Mutations in a minibinder against bacterial peptide deformylase

The target was bacterial peptide deformylase, with the sequence: MDIRVIPDKMLRAKAQKVKSFTEEDRRIVEDMFRLMKENEVEGVGLAAPQVGISKRFVVIDLDEFHEVLINPRWEPLGKEKEEDIEGCLSVPGVYGPVERFKKIKVSFTNLYGEKITLKLDGMLSRVVQHEVDHLDGVLFIDKITDWDRIEVMPLALHYPGVVELLKEHDR

The starting binder had the sequence: RRFRWRELFDIFQDDDLFEEFVKEMREELEEVEDEEIYEKAKEALEKMIEKYKENKGDLVEVFKLADRFYAEVFGIRYL

Here is the predicted structure of the unmutated complex.
């Protein structure tokens, strides 16, 4: 199982709602957590479409928060937004500024079938919004506020799809 | 950050530009205060330099090690 990189069409598809979370899906989740940890630059979130699975679940491993979010939905708590630098395992070596809601309420089903609702802020709020976008075929590059403020690391040069992205926004 | 992304192609094709790039990475490394982060970043940098000298035709490992260096130094993680 490999992480898909732009311009892979799976990254732009709308993922299907999970009706039942199977033993195969549990093994996929384990592999997803492993892929994040084994990457040269650590990932803290990964959505199933990024590993070629068109289902609405994501994994997050940020500090003390270690969860599988099945059929996640979120809504903002207030109007306050915050800009910060984001990167994505599917767009290697590119980082750019993205605005997200500072505080959200997220609802999801966990691995045990329990319905969970949480109020999140800060980095965790940002990660949830980023990962849920993947389920709708939206990448952080769609939301970069200022392409003149992106940062490009050498690994980007290895990926033709990333190089083409950079050419499209090069002035 | 110091170079536009197009300049990165040139850096890994020219030993003098690569040495300037390494010099800048060393300057960044010396500003790291956390010893564990410093040692991890230093290890990535030294391996990157070694790989560059060994295999100039296959730069993917060099690029991965450069990314790891910056991840350690700047606390970068993918969302």
């Amino acid at each position: 199982m490999d992480i898909r990189v732009i311009p892979d069409k799976m990254l732009r598809a709308k993922a299907q709602k999970v009706k039942s979370f199977t033993e195969e899906d549990r093994r996929i989740v384990e592999d997803m957590f492993r892929l994040m940890k084994e990457n040269e630059v650590e990932g803290v979130g990964l959505a199933a479409p990024q590993v070629g699975i068109s289902k609405r679940f994501v994994v997050i491993d940020l500090d003390e928060f270690h969860e599988v979010l099945i059929n996640p939905r979120w809504e903002p708590l207030g109007k306050e937004k915050e800009e910060d630098i984001e990167g994505c395992l599917s767009v290697p070596g590119v980082y750019g500024p993205v605005e997200r809601f500072k505080k959200i309420k997220v609802s999801f089903t966990n691995l045990y079938g329990e319905k969970i609702t949480l109020k999140l802020d800060g980095m965790l709020s940002r990660v949830v919004q980023h990962e849920v976008d993947h389920l709708d075929g939206v990448l952080f590059i769609d939301k970069i506020t200022d392409w003149d403020r992106i940062e490009v690391m050498p690994l980007a040069l290895h990926y033709p799809g990333v190089v083409e992205l950079l050419k499209e926004h090069d002035r | 950050r110091r170079f536009r992304w197009r300049e990165l192609f040139d850096i890994f094709q020219d030993d003098d530009l690569f040495e300037e790039f390494v010099k800048e990475m060393r300057e960044e490394l010396e500003e790291v205060e956390d010893e564990e982060i410093y040692e991890k970043a230093k290890e990535a940098l030294e391996k990157m330099i070694e790989k560059y000298k060994e295999n100039k035709g296959d730069l993917v490992e060099v690029f991965k090690l450069a990314d790891r260096f910056y991840a350690e130094v700047f606390g970068i993680r993918y969302l």

All structures and effects on binding here were computed predictions, presumably reasonable but never measured.

The first candidate was L8Y, which was predicted to bind more strongly than the starting design. In the binder's first helix, L8 had rested against target residues V152, M153, P154 and L157. Tyrosine kept the packing with M153, P154 and L157 and formed a hydrogen bond to the backbone of V152. A ring that covered this nonpolar patch while also reaching a polar backbone group plausibly explained the gain. This candidate became the working design.

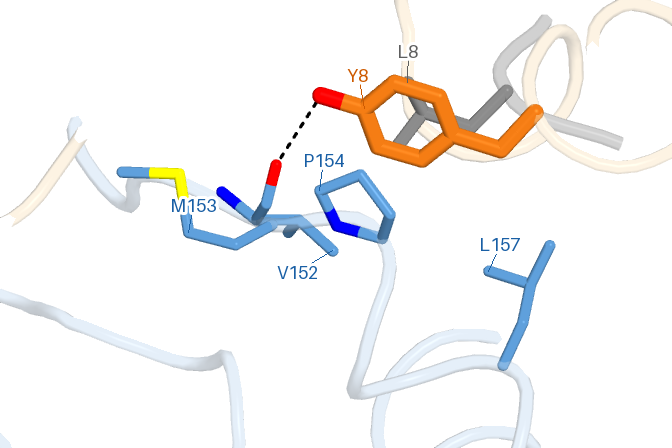
L8Y beside target V152, M153, P154 and L157, with the old side chain in gray, the new one in orange and the target's residues in blue. Only one of the repeated predictions is pictured each time, with dashes for its possible hydrogen bonds; some don't hold up in repeat predictions, and the text doesn't count them.

In silico, F63Y did not appreciably alter the expected affinity for the target. This position in the binder's fourth helix lay against target P154 and L155. Tyrosine kept both contacts and reached L157 as well, but the extra contact brought no evident benefit. The working design kept F63.

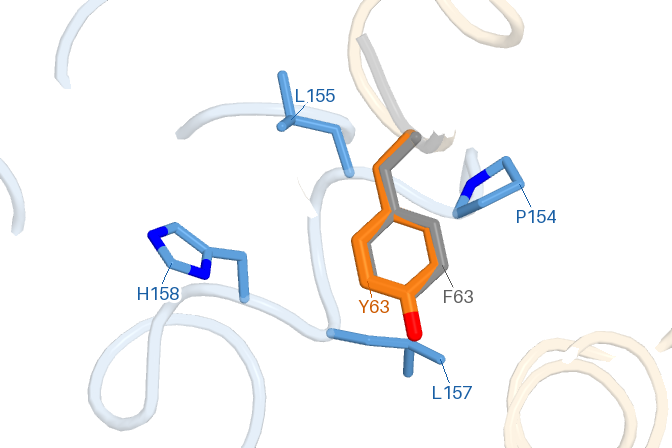
F63Y with target P154, L155, L157 and H158.

Y8F/R77A/L79S greatly impaired predicted binding and was discarded. Phenylalanine at binder position 8 lacked the hydroxyl that had bonded to target V152. In the binder's C-terminal tail, A77 lost the salt bridge to target D63. S79 made backbone hydrogen bonds to target G87, L89 and H130, but gave up leucine's contacts with E86, M123 and R126. Leaving that pocket underfilled may have been costly, although the three mutations could not be judged separately.

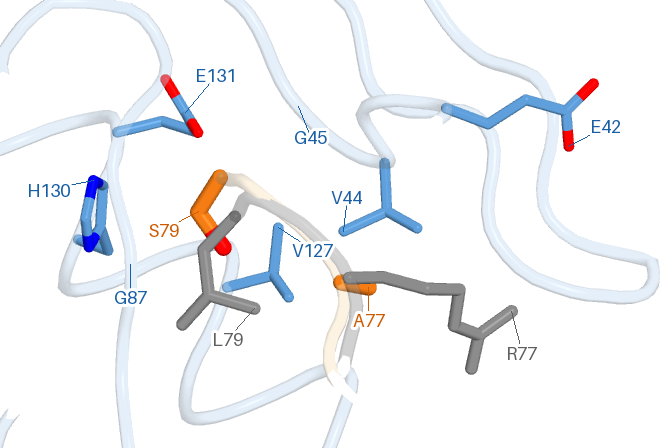
L79S and R77A with target E42, V44, G45, G87, V127, H130 and E131.

With W5M/V60L/Y78M, computed binding stayed about level. In the first helix, M5 traded target V152 for L157 and still touched V163, L166 and K167. In the fourth, L60 met target H158 as valine had. In the tail, M78 lost tyrosine's hydrogen bonds to target G93 and Y95, but kept the packing with V41, G87, C88, L89 and Y95 and the backbone bonds to E42 and V44. Nonpolar bulk and backbone pairing may have mattered more there than the hydroxyl, unless the other mutations masked a loss. None was carried forward.

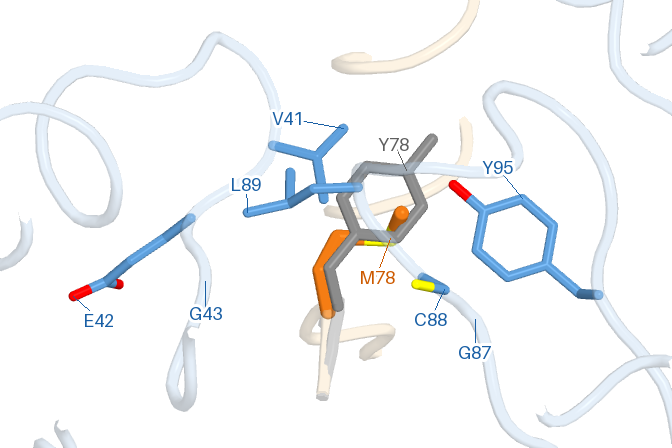
Y78M with target V41, E42, G43, G87, C88, L89 and Y95.

Next came L79I, predicted to bind about as strongly as the working design. The binder's last residue kept its backbone hydrogen bond to target G87 and its contacts with E86, R126 and H130, while exchanging M123 for V44 and V127. The pocket seemed to accept either branched hydrophobic shape, and leucine stayed.

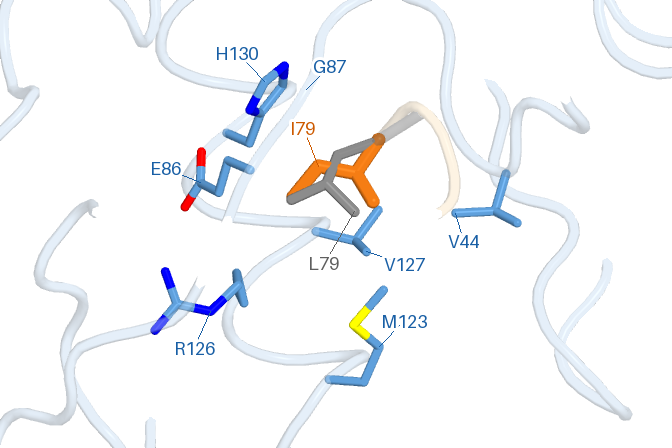
L79I with target V44, E86, G87, M123, R126, V127 and H130.

V60L on its own left modelled affinity essentially unchanged. Valine and leucine both touched only target H158, so the longer side chain found no new partner. It was not adopted.

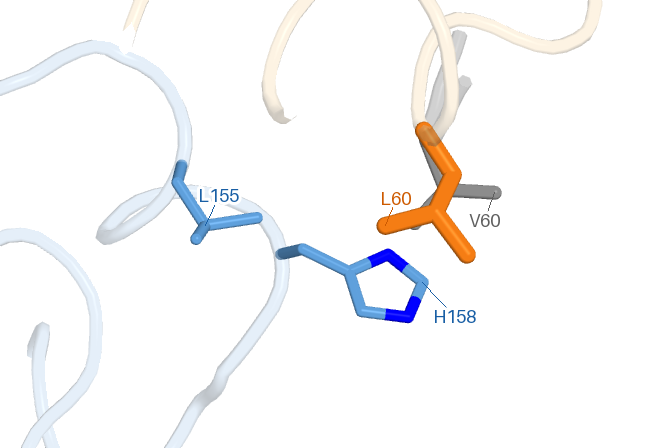
V60L with target L155 and H158.

R6Y/Y8I/A71L was expected to weaken binding severely. Binder Y6 lost arginine's salt bridge to target D170 and found no lasting replacement. I8 lost the hydrogen bond to target V152 and the contact with M153. L71, in the fourth helix, added target Y95 to its contact with V41, while nearby binder Y78 lost its backbone bond to E42. Any of these could have contributed, though the D170 salt bridge had also vanished in W5M/V60L/Y78M without a net penalty. The candidate was dropped.

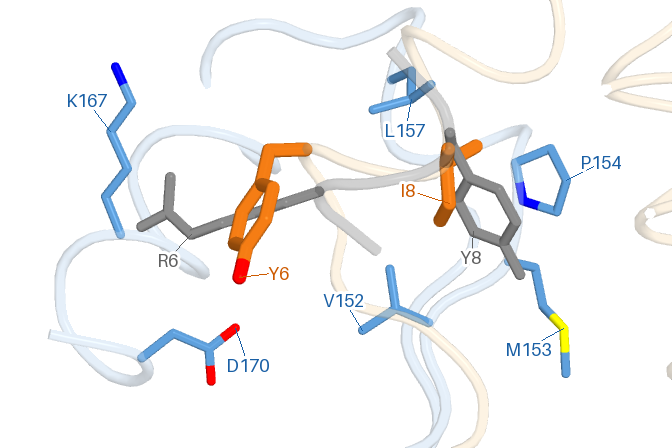
Y8I and R6Y with target V152, M153, P154, L157, K167 and D170.

Given R77F, predicted binding held roughly steady. This tail position gave up its salt bridge to target D63, kept V44 and picked up M123, which binder L79 stopped touching. Either the charge pair was worth little or the ring's nonpolar contact made up for it. The working design retained R77.

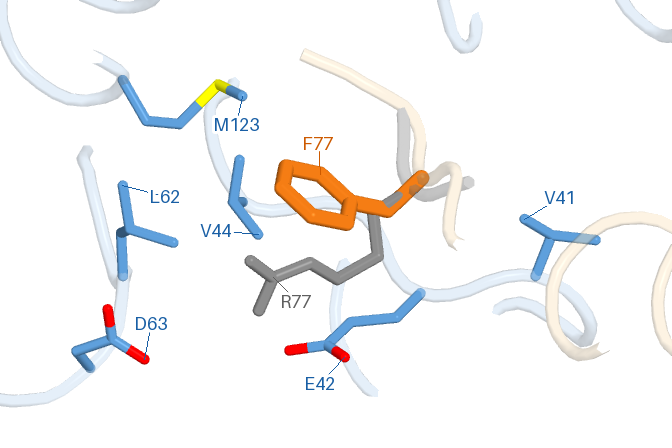
R77F with target V41, E42, V44, L62, D63 and M123.

R2K was evaluated next and was modelled as binding about as well as the working design. Near the binder's N-terminus, R2 had formed a salt bridge with target E151, whereas lysine made no persistent contact with the target. That pairing appeared dispensable, as exposed salt bridges often are when water competes for both charges. The mutation was not kept.

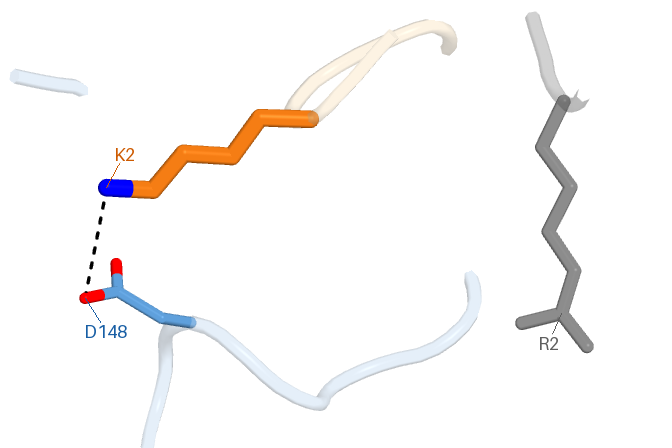
R2K near target D148, with the old binder laid onto the new pose.

In silico, F21D sharply lowered the expected affinity. F21, in the binder's second helix, had only grazed target P154, and aspartate did not engage the target. Binder W5 also lost its contact with target K167. These small changes did not explain so large a drop. Possibly F21 supported the binder's own hydrophobic core, where a charge would have disturbed the helices facing the target. F21 was retained.

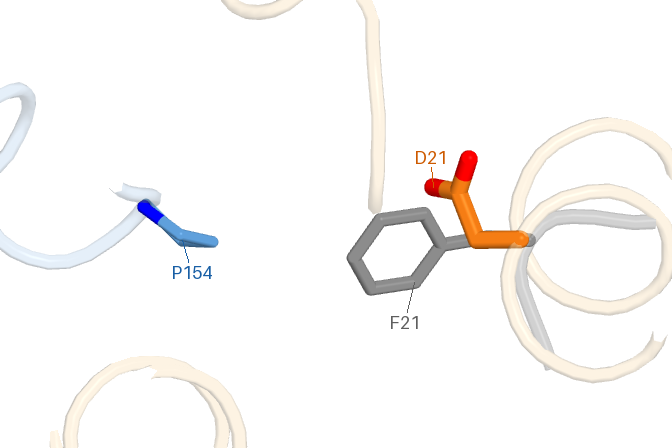
F21D with target P154.

Y8K was predicted to impair binding, and by a wide margin. Lysine held on to none of tyrosine's partners, losing the hydrogen bond to target V152 and the packing with M153, P154 and L157. New contacts from binder F3 to target V152 and from binder F63 to target H158 did not compensate. Since leucine had also occupied this patch, the likely trouble was a flexible, charged side chain on a hydrophobic surface. Y8 stayed.

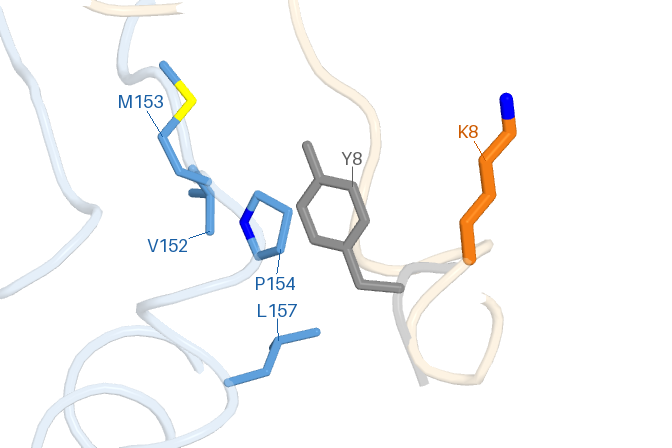
Y8K with target V152, M153, P154 and L157.

With F12H, computed binding fell steeply. F12, one helical turn from binder Y8, had lain against target P154, and histidine did not sustain that contact. Y8 also lost its hydrogen bond to target V152 and its contact with M153, and binder W5 lost target K167. The smaller, more polar ring seemed to unsettle the seating of the first helix. The mutation was discarded.

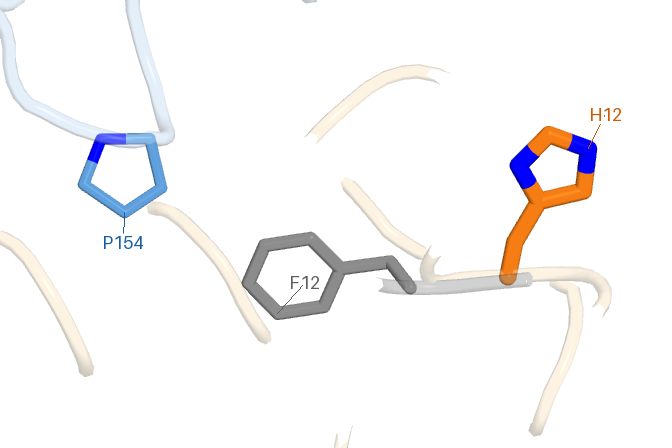
F12H with target P154.

The F9I candidate was predicted to bind about as strongly as the working design. Isoleucine touched target L157 just as phenylalanine had, suggesting that this first-helix position did not need an aromatic ring. The working design kept F9.

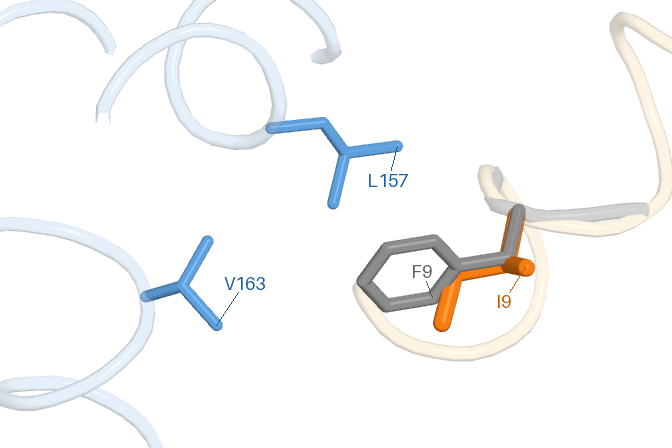
F9I with target L157 and V163.

F63Y/I76L/L79I raised the modelled affinity. Binder Y63 added target L157 and H158 to its contacts with P154 and L155. In the tail, L76 reached target I85 as well as Y95, and I79 again exchanged M123 for V44 and V127. F63Y and L79I had each been neutral alone, and I76L had not been tried alone, so the gain could have come from I76L or from the combination. All three entered the working design.

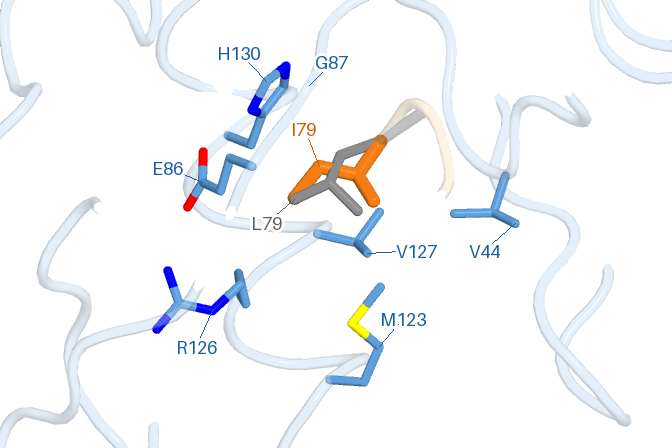
L79I, one of this candidate's mutations, with target V44, E86, G87, M123, R126, V127 and H130.

M25L was predicted to improve binding. Neither methionine nor leucine at this position in the binder's second helix made a lasting contact with the target, so the interface did not explain the result. Leucine might have steadied the helix or its packing within the binder. The mutation was carried forward.

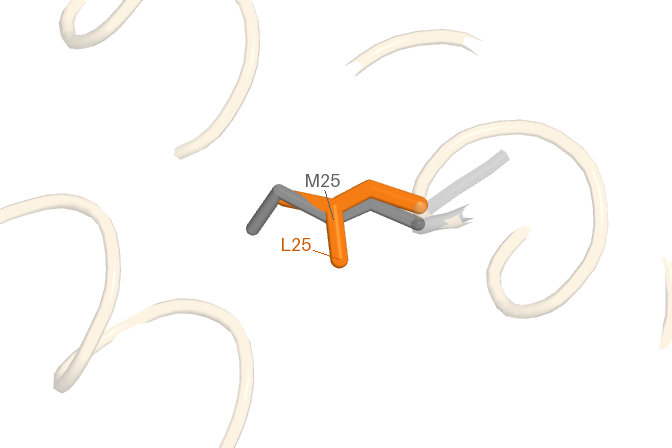
M25L, with no target residue close enough to be drawn.

The best design overall was L8Y/M25L/F63Y/I76L/L79I. It had a confidently modelled interface and was predicted to bind far better than the starting design.

Its sequence was: RRFRWREYFDIFQDDDLFEEFVKELREELEEVEDEEIYEKAKEALEKMIEKYKENKGDLVEVYKLADRFYAEVFGLRYI

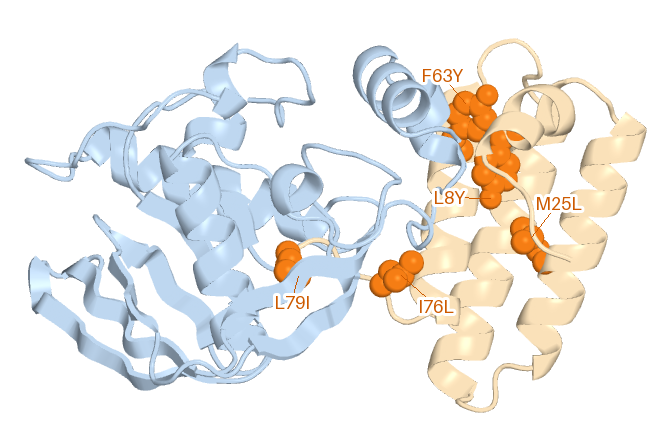
The whole final complex, with the target in pale blue, the binder in pale orange and the side chains that differ from the start as orange spheres.

Taken together, the predictions favored a binder that covered two regions of the target. The first was the largely nonpolar stretch from V152 to H158, met by the binder's first and fourth helices. The preferred arrangement had tyrosine at binder position 8, for packing and a backbone hydrogen bond, and phenylalanine at 12 against target P154. Either phenylalanine or tyrosine served at 63, and positions 9 and 60 accepted other hydrophobic side chains.

The second region was the cleft lined by target V41 to V44, G87 to L89, Y95 and H130. There the predictions favored a tail that paired its backbone with target E42, V44 and G87, with a bulky, largely nonpolar side chain at binder position 78 and leucine or isoleucine at 79. Leucine at 76 was part of a favorable combination. The salt bridges from binder positions 2 and 77 appeared replaceable.

Behind the interface, the predictions favored phenylalanine at binder position 21 and leucine at 25. They argued against a charge at 8 or 21 and a more polar ring at 12, and, less certainly, against a small polar residue at 79.